# Tuning a minibinder against a nematode C-type lectin domain

The target is a C-type lectin domain-containing protein from Acrobeloides nanus.

Target sequence: MFPLLLLPFIFSLSYSCPNGTFSSSLNTSICYTVLEGAAGKHSWYDGEALCQVQFNGHLASVPNAFLNNFLNGYLDATQSKTHYWIGGTTTTASNASWTWTDGTPFTYTNWEFGDPGTGPYYCTYLEVPEALWGSPYCSYSSSSYAFLCEFLNTNN

Starting minibinder: MSVEELFEKYVDPDDPASLLKVGRELVKQDKNITDEDKKKAKEFLEKLRKIINKYYDKPKELKKALKKFVKENLKNQSELFKRFAEILEIFIKQ

Folding the sequences together gives this model.
């Protein structure tokens, strides 16, 4: 009887993201997953839409170095792609400033040399294993790019 | 690394944006890069990004634009940019 009563505590101590998704120990209220687009549908716009439709989420925001390094390390250990669209974009602010699609303040950055691009229609990817960000046009589409989605963990 | 080795390591023919990656690697690996050349490299990477963004899905137009970019920007430059030009020429000939 009493050993089975500890199961609720075990479940509340686990990262209760759905199978095939993951979380950072720094914020278990957010789950992450990797999605890939269908043929010809590998743009940032395709990724943001897919994250929203499948998970009611967004392409992931990356607000600090700890999360950036965690995501990079996890992806490097578990995935084969080197480019992951993340949620940074200049397409939503009227002055073409950088924003995260989830509304997180866009303060931390980790740009590659020669990035970011300036002006409207630029978007971000995370490059693995370098943990650096590139900024092609949001419409750039290559099958070498996957989508890093974030969504709220509602199961705990 | 030779330019051929850099091309094979960093350039994905199905992802023209990988040409930017090799340009960044050349800058990163150059221990004695001058501030002047670093500034030029940023300018050249920005121009190259715009070319790739415009033409990545139009192979013939991309190669034509890259050939013009090499001629106008990378000829008669330091060894760093000569090596970058050589890598772009390998891509153009694919």
């Amino acid at each position: 009887m009493f050993p089975l009563l500890l199961l609720p505590f075990i479940f509340s101590l686990s990262y209760s993201c759905p199978n095939g998704t993951f979380s950072s120990s720094l914020n278990t209220s957010i789950c992450y997953t990797v999605l890939e687009g269908a043929a010809g549908k590998h743009s940032w716009y395709d990724g943001e839409a897919l994250c929203q439709v499948q998970f009611n989420g967004h392409l992931a925001s990356v607000p600090n170095a700890f999360l950036n390094n965690f995501l990079n390390g996890y992806l490097d250990a578990t995935q084969s792609k080197t480019h992951y669209w993340i949620g940074g974009t200049t397409t939503t602010a009227s002055n073409a400033s950088w924003t995260w699609t989830d509304g997180t303040p866009f303060t931390y950055t980790n740009w590659e040399f020669g990035d970011p691009g300036t002006g409207p229609y630029y978007c971000t990817y995370l490059e693995v294993p370098e943990a650096l960000w590139g900024s092609p046009y949001c419409s750039y589409s290559s099958s070498s790019y996957a989508f890093l989605c974030e969504f709220l963990n509602t199961n705990n | 690394m030779s330019v051929e080795e850099l091309f094979e390591k960093y350039v994905d023919p199905d992802d023209p944006a990988s040409l930017l990656k090799v340009g960044r690697e050349l800058v990163k690996q150059d221990k004695n890069i001058t501030d002047e050349d670093k500034k030029k490299a940023k300018e050249f990477l920005e121009k190259l990004r715009k070319i790739i963004n415009k033409y990545y899905d139009k192979p013939k137009e991309l190669k034509k634009a890259l050939k013009k970019f090499v001629k106008e920007n990378l000829k008669n430059q330091s060894e760093l940019f000569k090596r970058f030009a050589e890598i772009l020429e390998i891509f153009i000939k694919q």

Every structure and outcome here was computed, and none was measured in an assay.

## Round 1: L45N + E46N

L45N + E46N was a large loss for predicted binding. Binder Leu45 had packed against the target's Phe113, while Glu46 only grazed target Gly117 and Tyr122. The variant could not be placed reliably. Putting a polar amide against an aromatic ring is the likelier cause, although the substitutions were not separated.

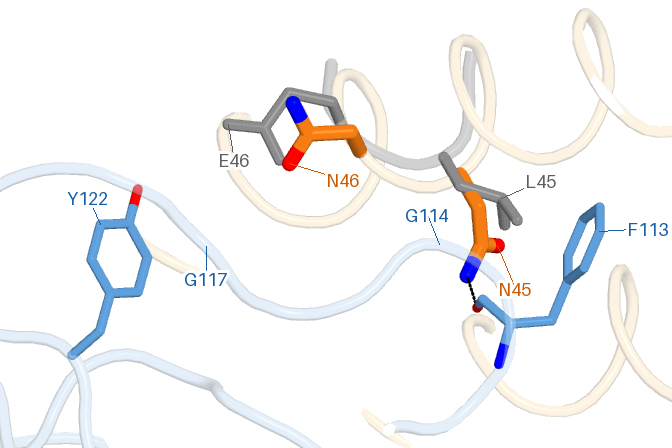
L45N + E46N near target Phe113 and Tyr122, with old side chains gray, new ones orange and target residues blue. Throughout, dashed lines are the polar contacts of just the one model drawn; some don't hold up in repeat predictions, and the text doesn't count them.

## Round 2: A17H + Y56F

For predicted binding, A17H + Y56F was beneficial, and the variant became the parent sequence. Binder Ala17 had engaged only target Tyr140. His17 kept that packing and backbone hydrogen bond, reached Pro136, and both packed against and hydrogen-bonded to Tyr125. Binder Phe56 stayed against target Tyr140 and Ser141, giving up the tyrosine's hydrogen bond to the Ser139 backbone. The broader contact at 17 may explain the gain.

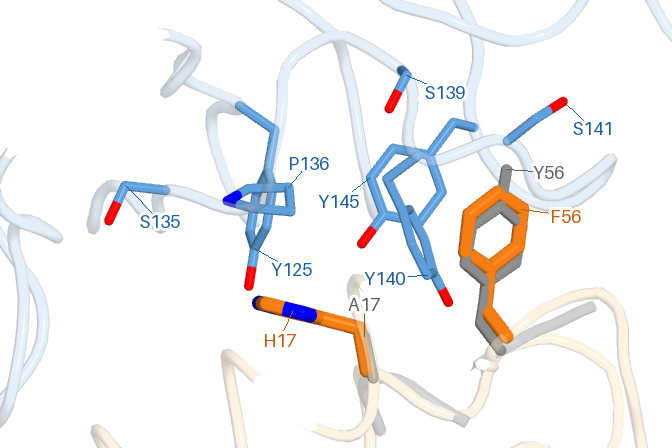
A17H + Y56F with target Tyr125, Pro136, Ser139 and Tyr140.

## Round 3: D14E + K38T + R49L

The effect of D14E + K38T + R49L on predicted binding was severely detrimental, leaving no dependable pose. Binder Asp14 had only brushed target Ser142, and Lys38 had lain against Phe113. Binder Arg49 had formed a salt bridge with target Asp115, hydrogen-bonded to the Gly114 backbone and packed on Tyr122. Leucine can make neither polar interaction, so I suspect R49L most.

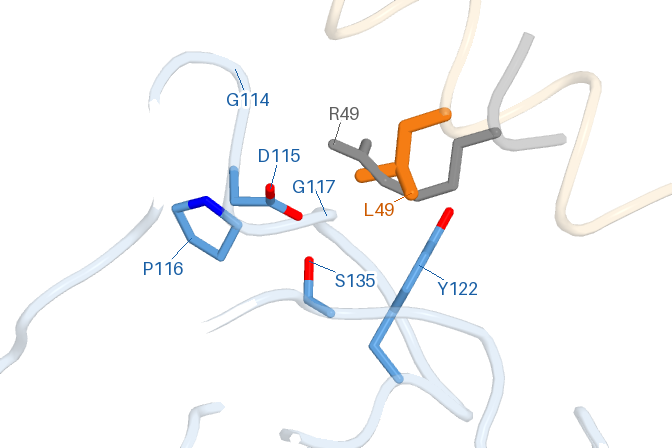
R49L beside target Gly114, Asp115 and Tyr122.

## Round 4: H17V + R49T

With H17V + R49T, predicted binding decreased. Binder Val17 still packed on target Tyr125 and Tyr140, but lost the Tyr125 hydrogen bond and the Pro136 contact. Thr49 gave up the arginine's interactions and merely skimmed target Ser135. Both shorter side chains covered less of the target, and a new salt bridge from binder Arg24 to target Glu127 evidently did not compensate.

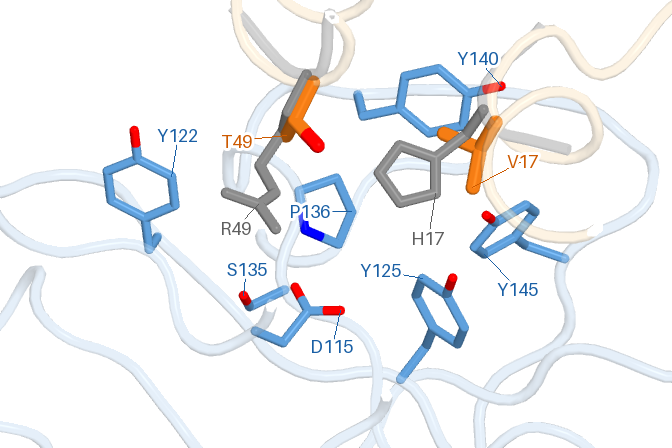
H17V + R49T with target Asp115, Tyr125, Pro136 and Tyr140.

## Round 5: L45M + E46D

L45M + E46D was a loss for modelled binding. Binder Met45 kept leucine's contact with target Phe113 and added Gly114, while Asp46 remained marginal and no longer reached Tyr122. These local changes hardly explain the result. Farther away, binder Lys21 lost its salt bridge to target Glu130 and its packing on Glu127, suggesting a small shift in seating.

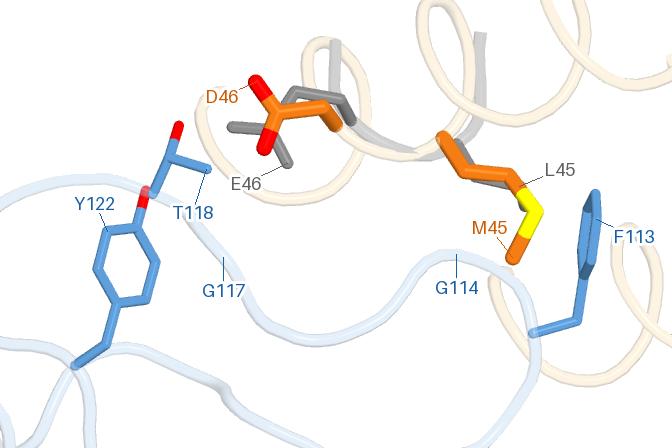
L45M + E46D near target Phe113, Gly114 and Tyr122.

## Round 6: D15Q + F56Y

For binding to the target, D15Q + F56Y was predicted to be very harmful, and no trustworthy complex emerged. Binder Asp15 had hydrogen-bonded to target Tyr140 and packed on Ser142; Phe56 had rested on Tyr140 and Ser141. Since the starting design accommodated Tyr56, suspicion falls on the longer, uncharged Gln15.

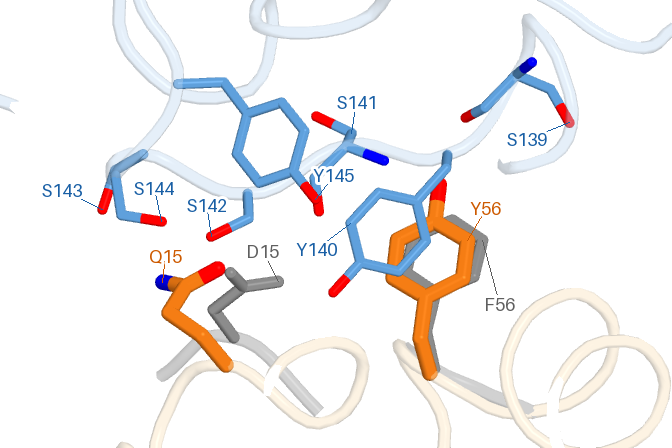
D15Q + F56Y, laid onto the parent's pose, with target Tyr140, Ser141 and Ser142.

## Round 7: P16W + F56W

The computed effect of P16W + F56W on binding was detrimental. Binder Trp16 made a backbone hydrogen bond to target Tyr140, which proline had scarcely touched, and Trp56 extended the phenylalanine's packing to Ser139. However, binder His17 lost its hydrogen bond to target Tyr125, and Asp15 changed its contacts. The bulky indoles may have displaced their neighbors.

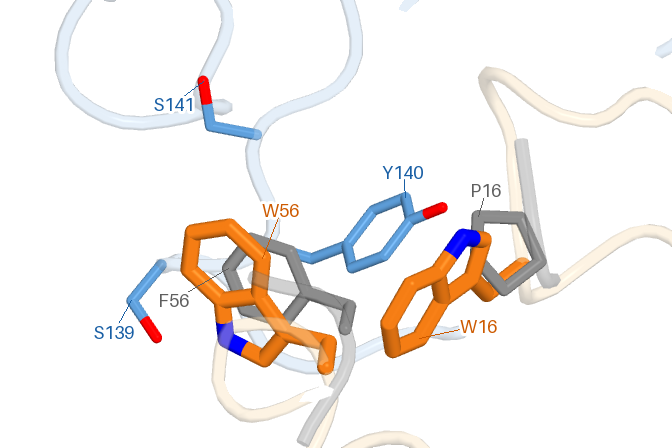
P16W + F56W beside target Ser139, Tyr140 and Ser141.

## Round 8: R49Q + N53D

Predicted binding fell sharply with R49Q + N53D, and the binder's position became uncertain. Glutamine at binder position 49 could not replace arginine's salt bridge to target Asp115. Binder Asn53 had packed on target Tyr137 and hydrogen-bonded to its backbone, and aspartate lacks its side-chain donor. The pair also put a more negative surface opposite an acidic target loop.

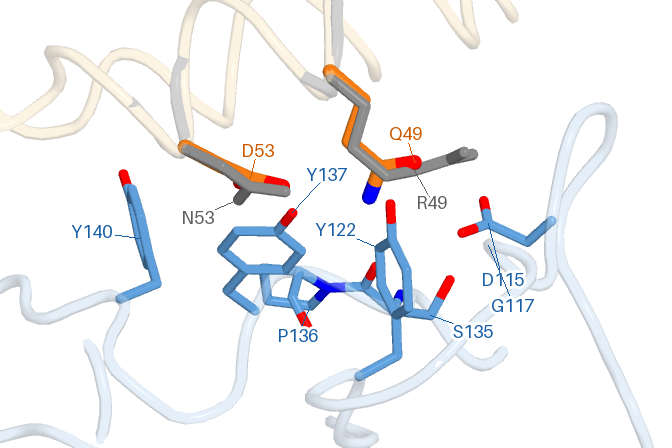
R49Q + N53D, laid onto the parent's pose, with target Asp115 and Tyr137.

## Round 9: V27M + F56N

V27M + F56N was a heavy loss for predicted binding, with no credible docking. Binder Val27 had packed on target Phe113, and Phe56 on Tyr140 and Ser141. Methionine may have crowded the first site, or asparagine may have supplied too little flat surface at the second.

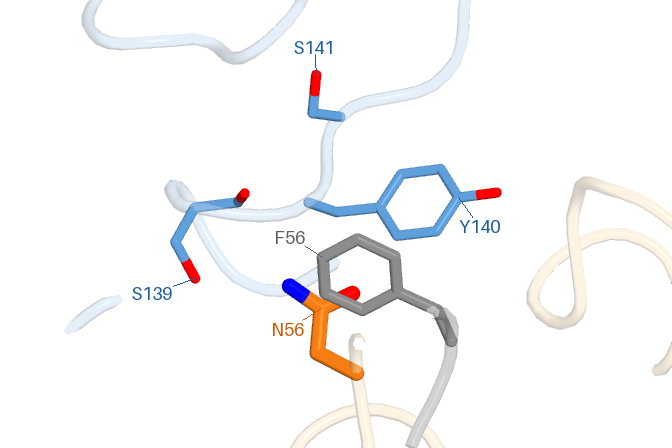
F56N beside target Ser139, Tyr140 and Ser141.

## Round 10: H17F + I87V

For modelled binding, H17F + I87V was beneficial, and this became the parent sequence. Binder Phe17 gave up the hydrogen bond to target Tyr125 but packed on Tyr125, Ser135, Pro136 and Tyr140, retaining the backbone bond to Tyr140. That patch of rings appears to suit a nonpolar partner. Binder residue 87 had no steady target contact before or after, though an indirect contribution remains possible.

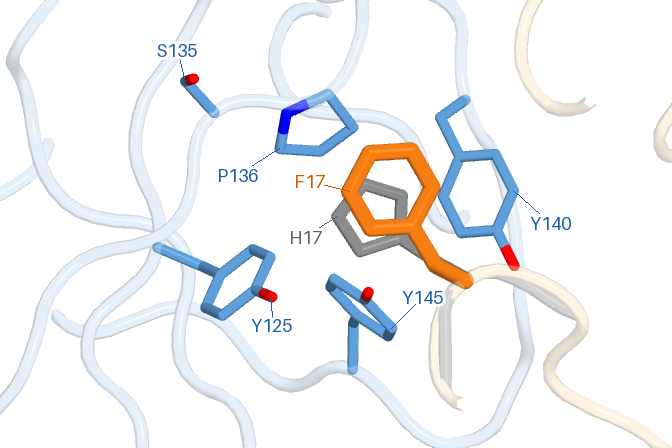
H17F among target Tyr125, Ser135, Pro136 and Tyr140.

## Round 11: D15A + A41Q

The effect of D15A + A41Q on predicted binding was strongly detrimental. Binder Ala15 lost the aspartate's hydrogen bond to target Tyr140 and its packing on Tyr145. Binder Gln41 still touched target Phe113, as alanine had. Together with round 6, this points toward Asp15, although a polar glutamine against Phe113 could share the blame.

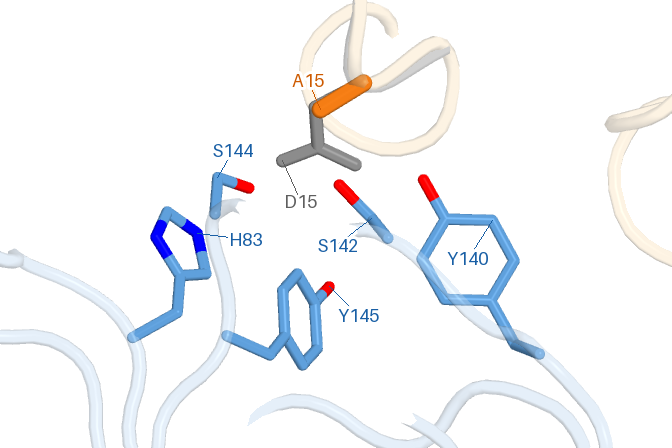
D15A near target Tyr140, Ser142, Ser144 and Tyr145.

## Round 12: D12P + R49F

D12P + R49F brought a steep decrease in predicted binding, and the model settled on no reliable arrangement. Proline removed the side chain of binder Asp12, which had hydrogen-bonded to target Ser144. Phenylalanine at 49 offered bulk, but neither a charge for target Asp115 nor a donor for the Gly114 backbone.

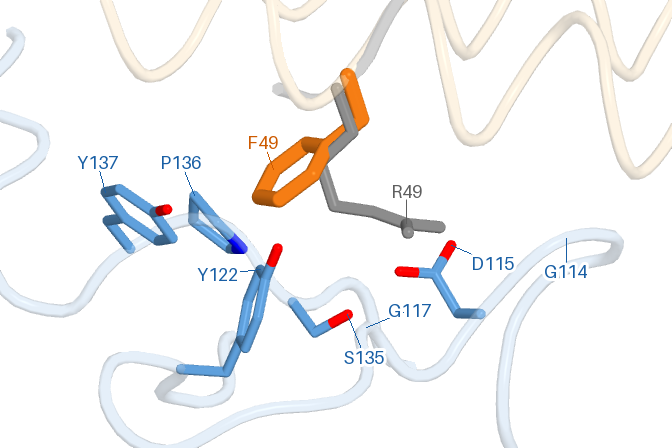
R49F, laid onto the parent's pose, with target Gly114, Asp115 and Tyr122.

## Round 13: R24F + R49N

R24F + R49N was a major loss for computed binding and left the pose unresolved. Binder Arg24 had formed salt bridges with target Glu112 and Asp115, packed on Glu112 and Phe113, and hydrogen-bonded to the Phe113 backbone. With Arg49 also gone, this acidic loop probably had no positive partner left.

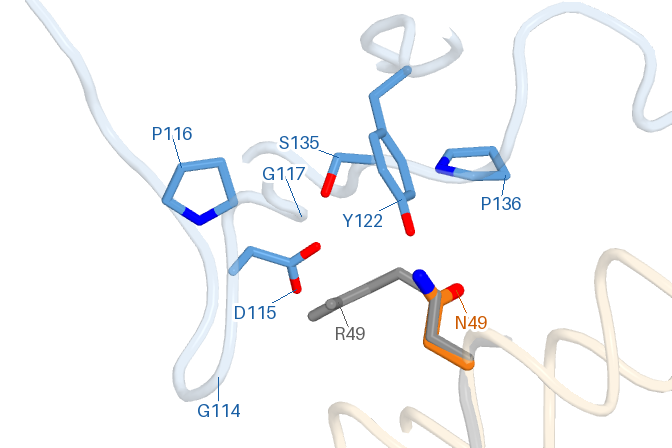
R49N, laid onto the parent's pose, with target Gly114, Asp115 and Tyr122.

## Round 14: V27W + E46Q

For predicted binding, V27W + E46Q was harmful. Binder Gln46 gained hydrogen bonds to the backbone of target Gly114 and Pro116, where glutamate had made only glancing contacts nearby. Trp27, despite its size, largely lost valine's packing on target Phe113. As round 9 also hinted, position 27 may need a compact side chain.

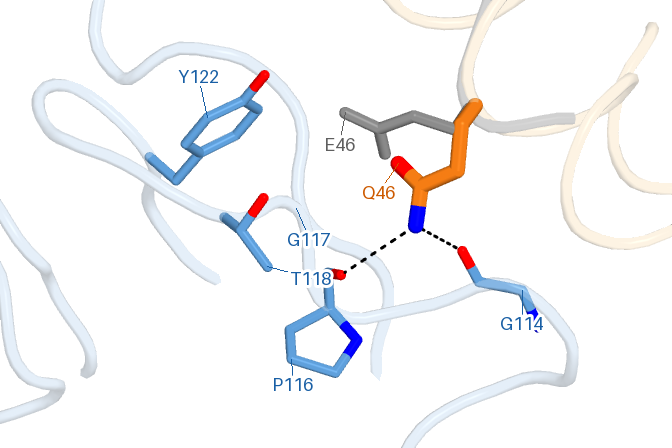
E46Q beside target Gly114, Pro116 and Tyr122.

## Round 15: F17I + A41I + K42R

The predicted effect of F17I + A41I + K42R on binding was about neutral, and the parent sequence stayed. Binder Ile17 retained target Pro136 and Tyr140 but let go of Tyr125 and Ser135. Ile41 had less contact with target Phe113 than alanine did, while Arg42 packed there as lysine had. Position 17 apparently did not require a ring, though opposing effects may have cancelled.

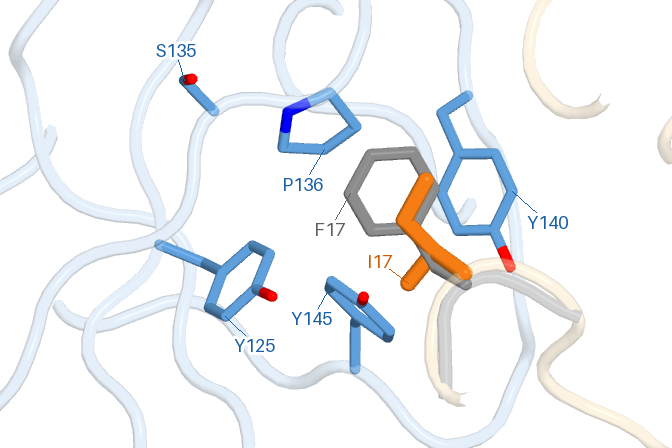
F17I with target Tyr125, Pro136 and Tyr140.

## Round 16: F17M + K42E + N53S

With F17M + K42E + N53S, predicted binding increased, making this the parent sequence. Binder Met17 held target Pro136 and Tyr140 but not Tyr125 or Ser135. Glu42 packed on target Phe113 despite the charge reversal. Ser53 kept asparagine's packing and hydrogen bond at target Tyr137 but released Pro136. Binder Arg49 now packed on Pro136 instead of Gly117 and Tyr122, and Lys50 reached Tyr137. The smaller serine may have allowed that repacking, but no substitution was isolated.

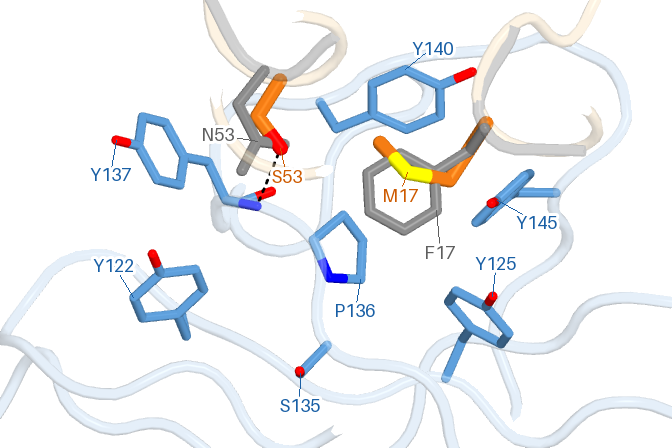
F17M + N53S with target Pro136, Tyr137 and Tyr140.

## Round 17: E42I + F56H

E42I + F56H was essentially binding-neutral in the prediction and was not carried forward. Binder Ile42 kept the contact with target Phe113 and added Gly114. His56 stayed on target Tyr140 and Ser141, trading packing on Ser139 for a hydrogen bond to the Ser141 backbone. Both positions seemed tolerant so long as the main packing survived.

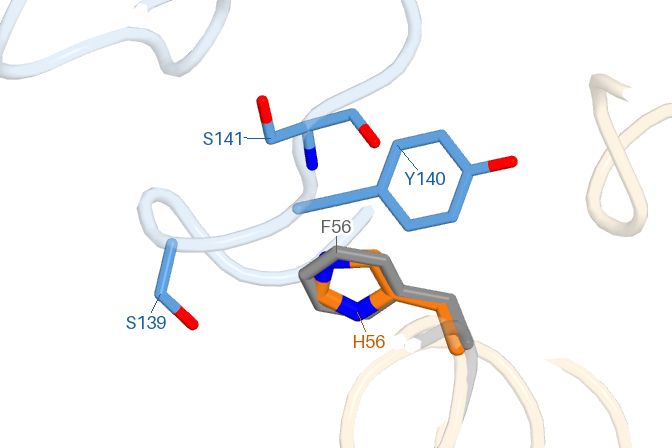
F56H beside target Ser139, Tyr140 and Ser141.

## The resulting design

The best design came from round 16 and carried A17M + K42E + N53S + Y56F + I87V relative to the start. Its predicted binding was far better, with a confidently modelled interface.

Final sequence: MSVEELFEKYVDPDDPMSLLKVGRELVKQDKNITDEDKKKAEEFLEKLRKIISKYFDKPKELKKALKKFVKENLKNQSELFKRFAEVLEIFIKQ

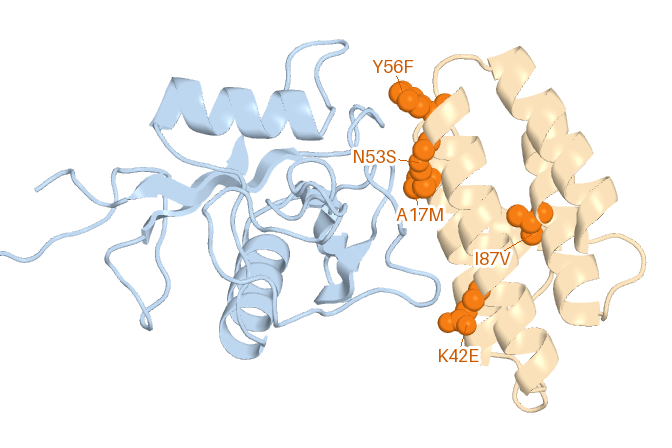
The final complex, with the target pale blue, the binder pale orange and side chains that differ from the start as orange spheres.

## What this target wants

The predictions favor binder Arg24 and Arg49 facing the target's acidic Glu112 to Asp115 loop, where they supply both charge and hydrogen bonds to the backbone. Every variant lacking Arg49 fared worse, although each carried other substitutions. Binder Lys21 adds a salt bridge to target Glu127.

Around target Phe113, the models favor compact nonpolar residues: binder Val27, Ala41 and Leu45. The side chains at 38 and 42 also lie against that ring, and charge at 42 appeared to matter little.

Around target Tyr140, they favor Asp15 as a hydrogen-bonding partner, a sizeable nonpolar residue such as methionine or phenylalanine at 17 that also reaches Pro136, and a single ring at 56. A small hydrogen-bond donor at 53 suits target Tyr137.

With the caveat that substitutions always came in groups, the predictions argue against removing either arginine or Asp15, enlarging residue 27, putting asparagine at 45 or 56, introducing aspartate at 53, or pairing tryptophans at 16 and 56.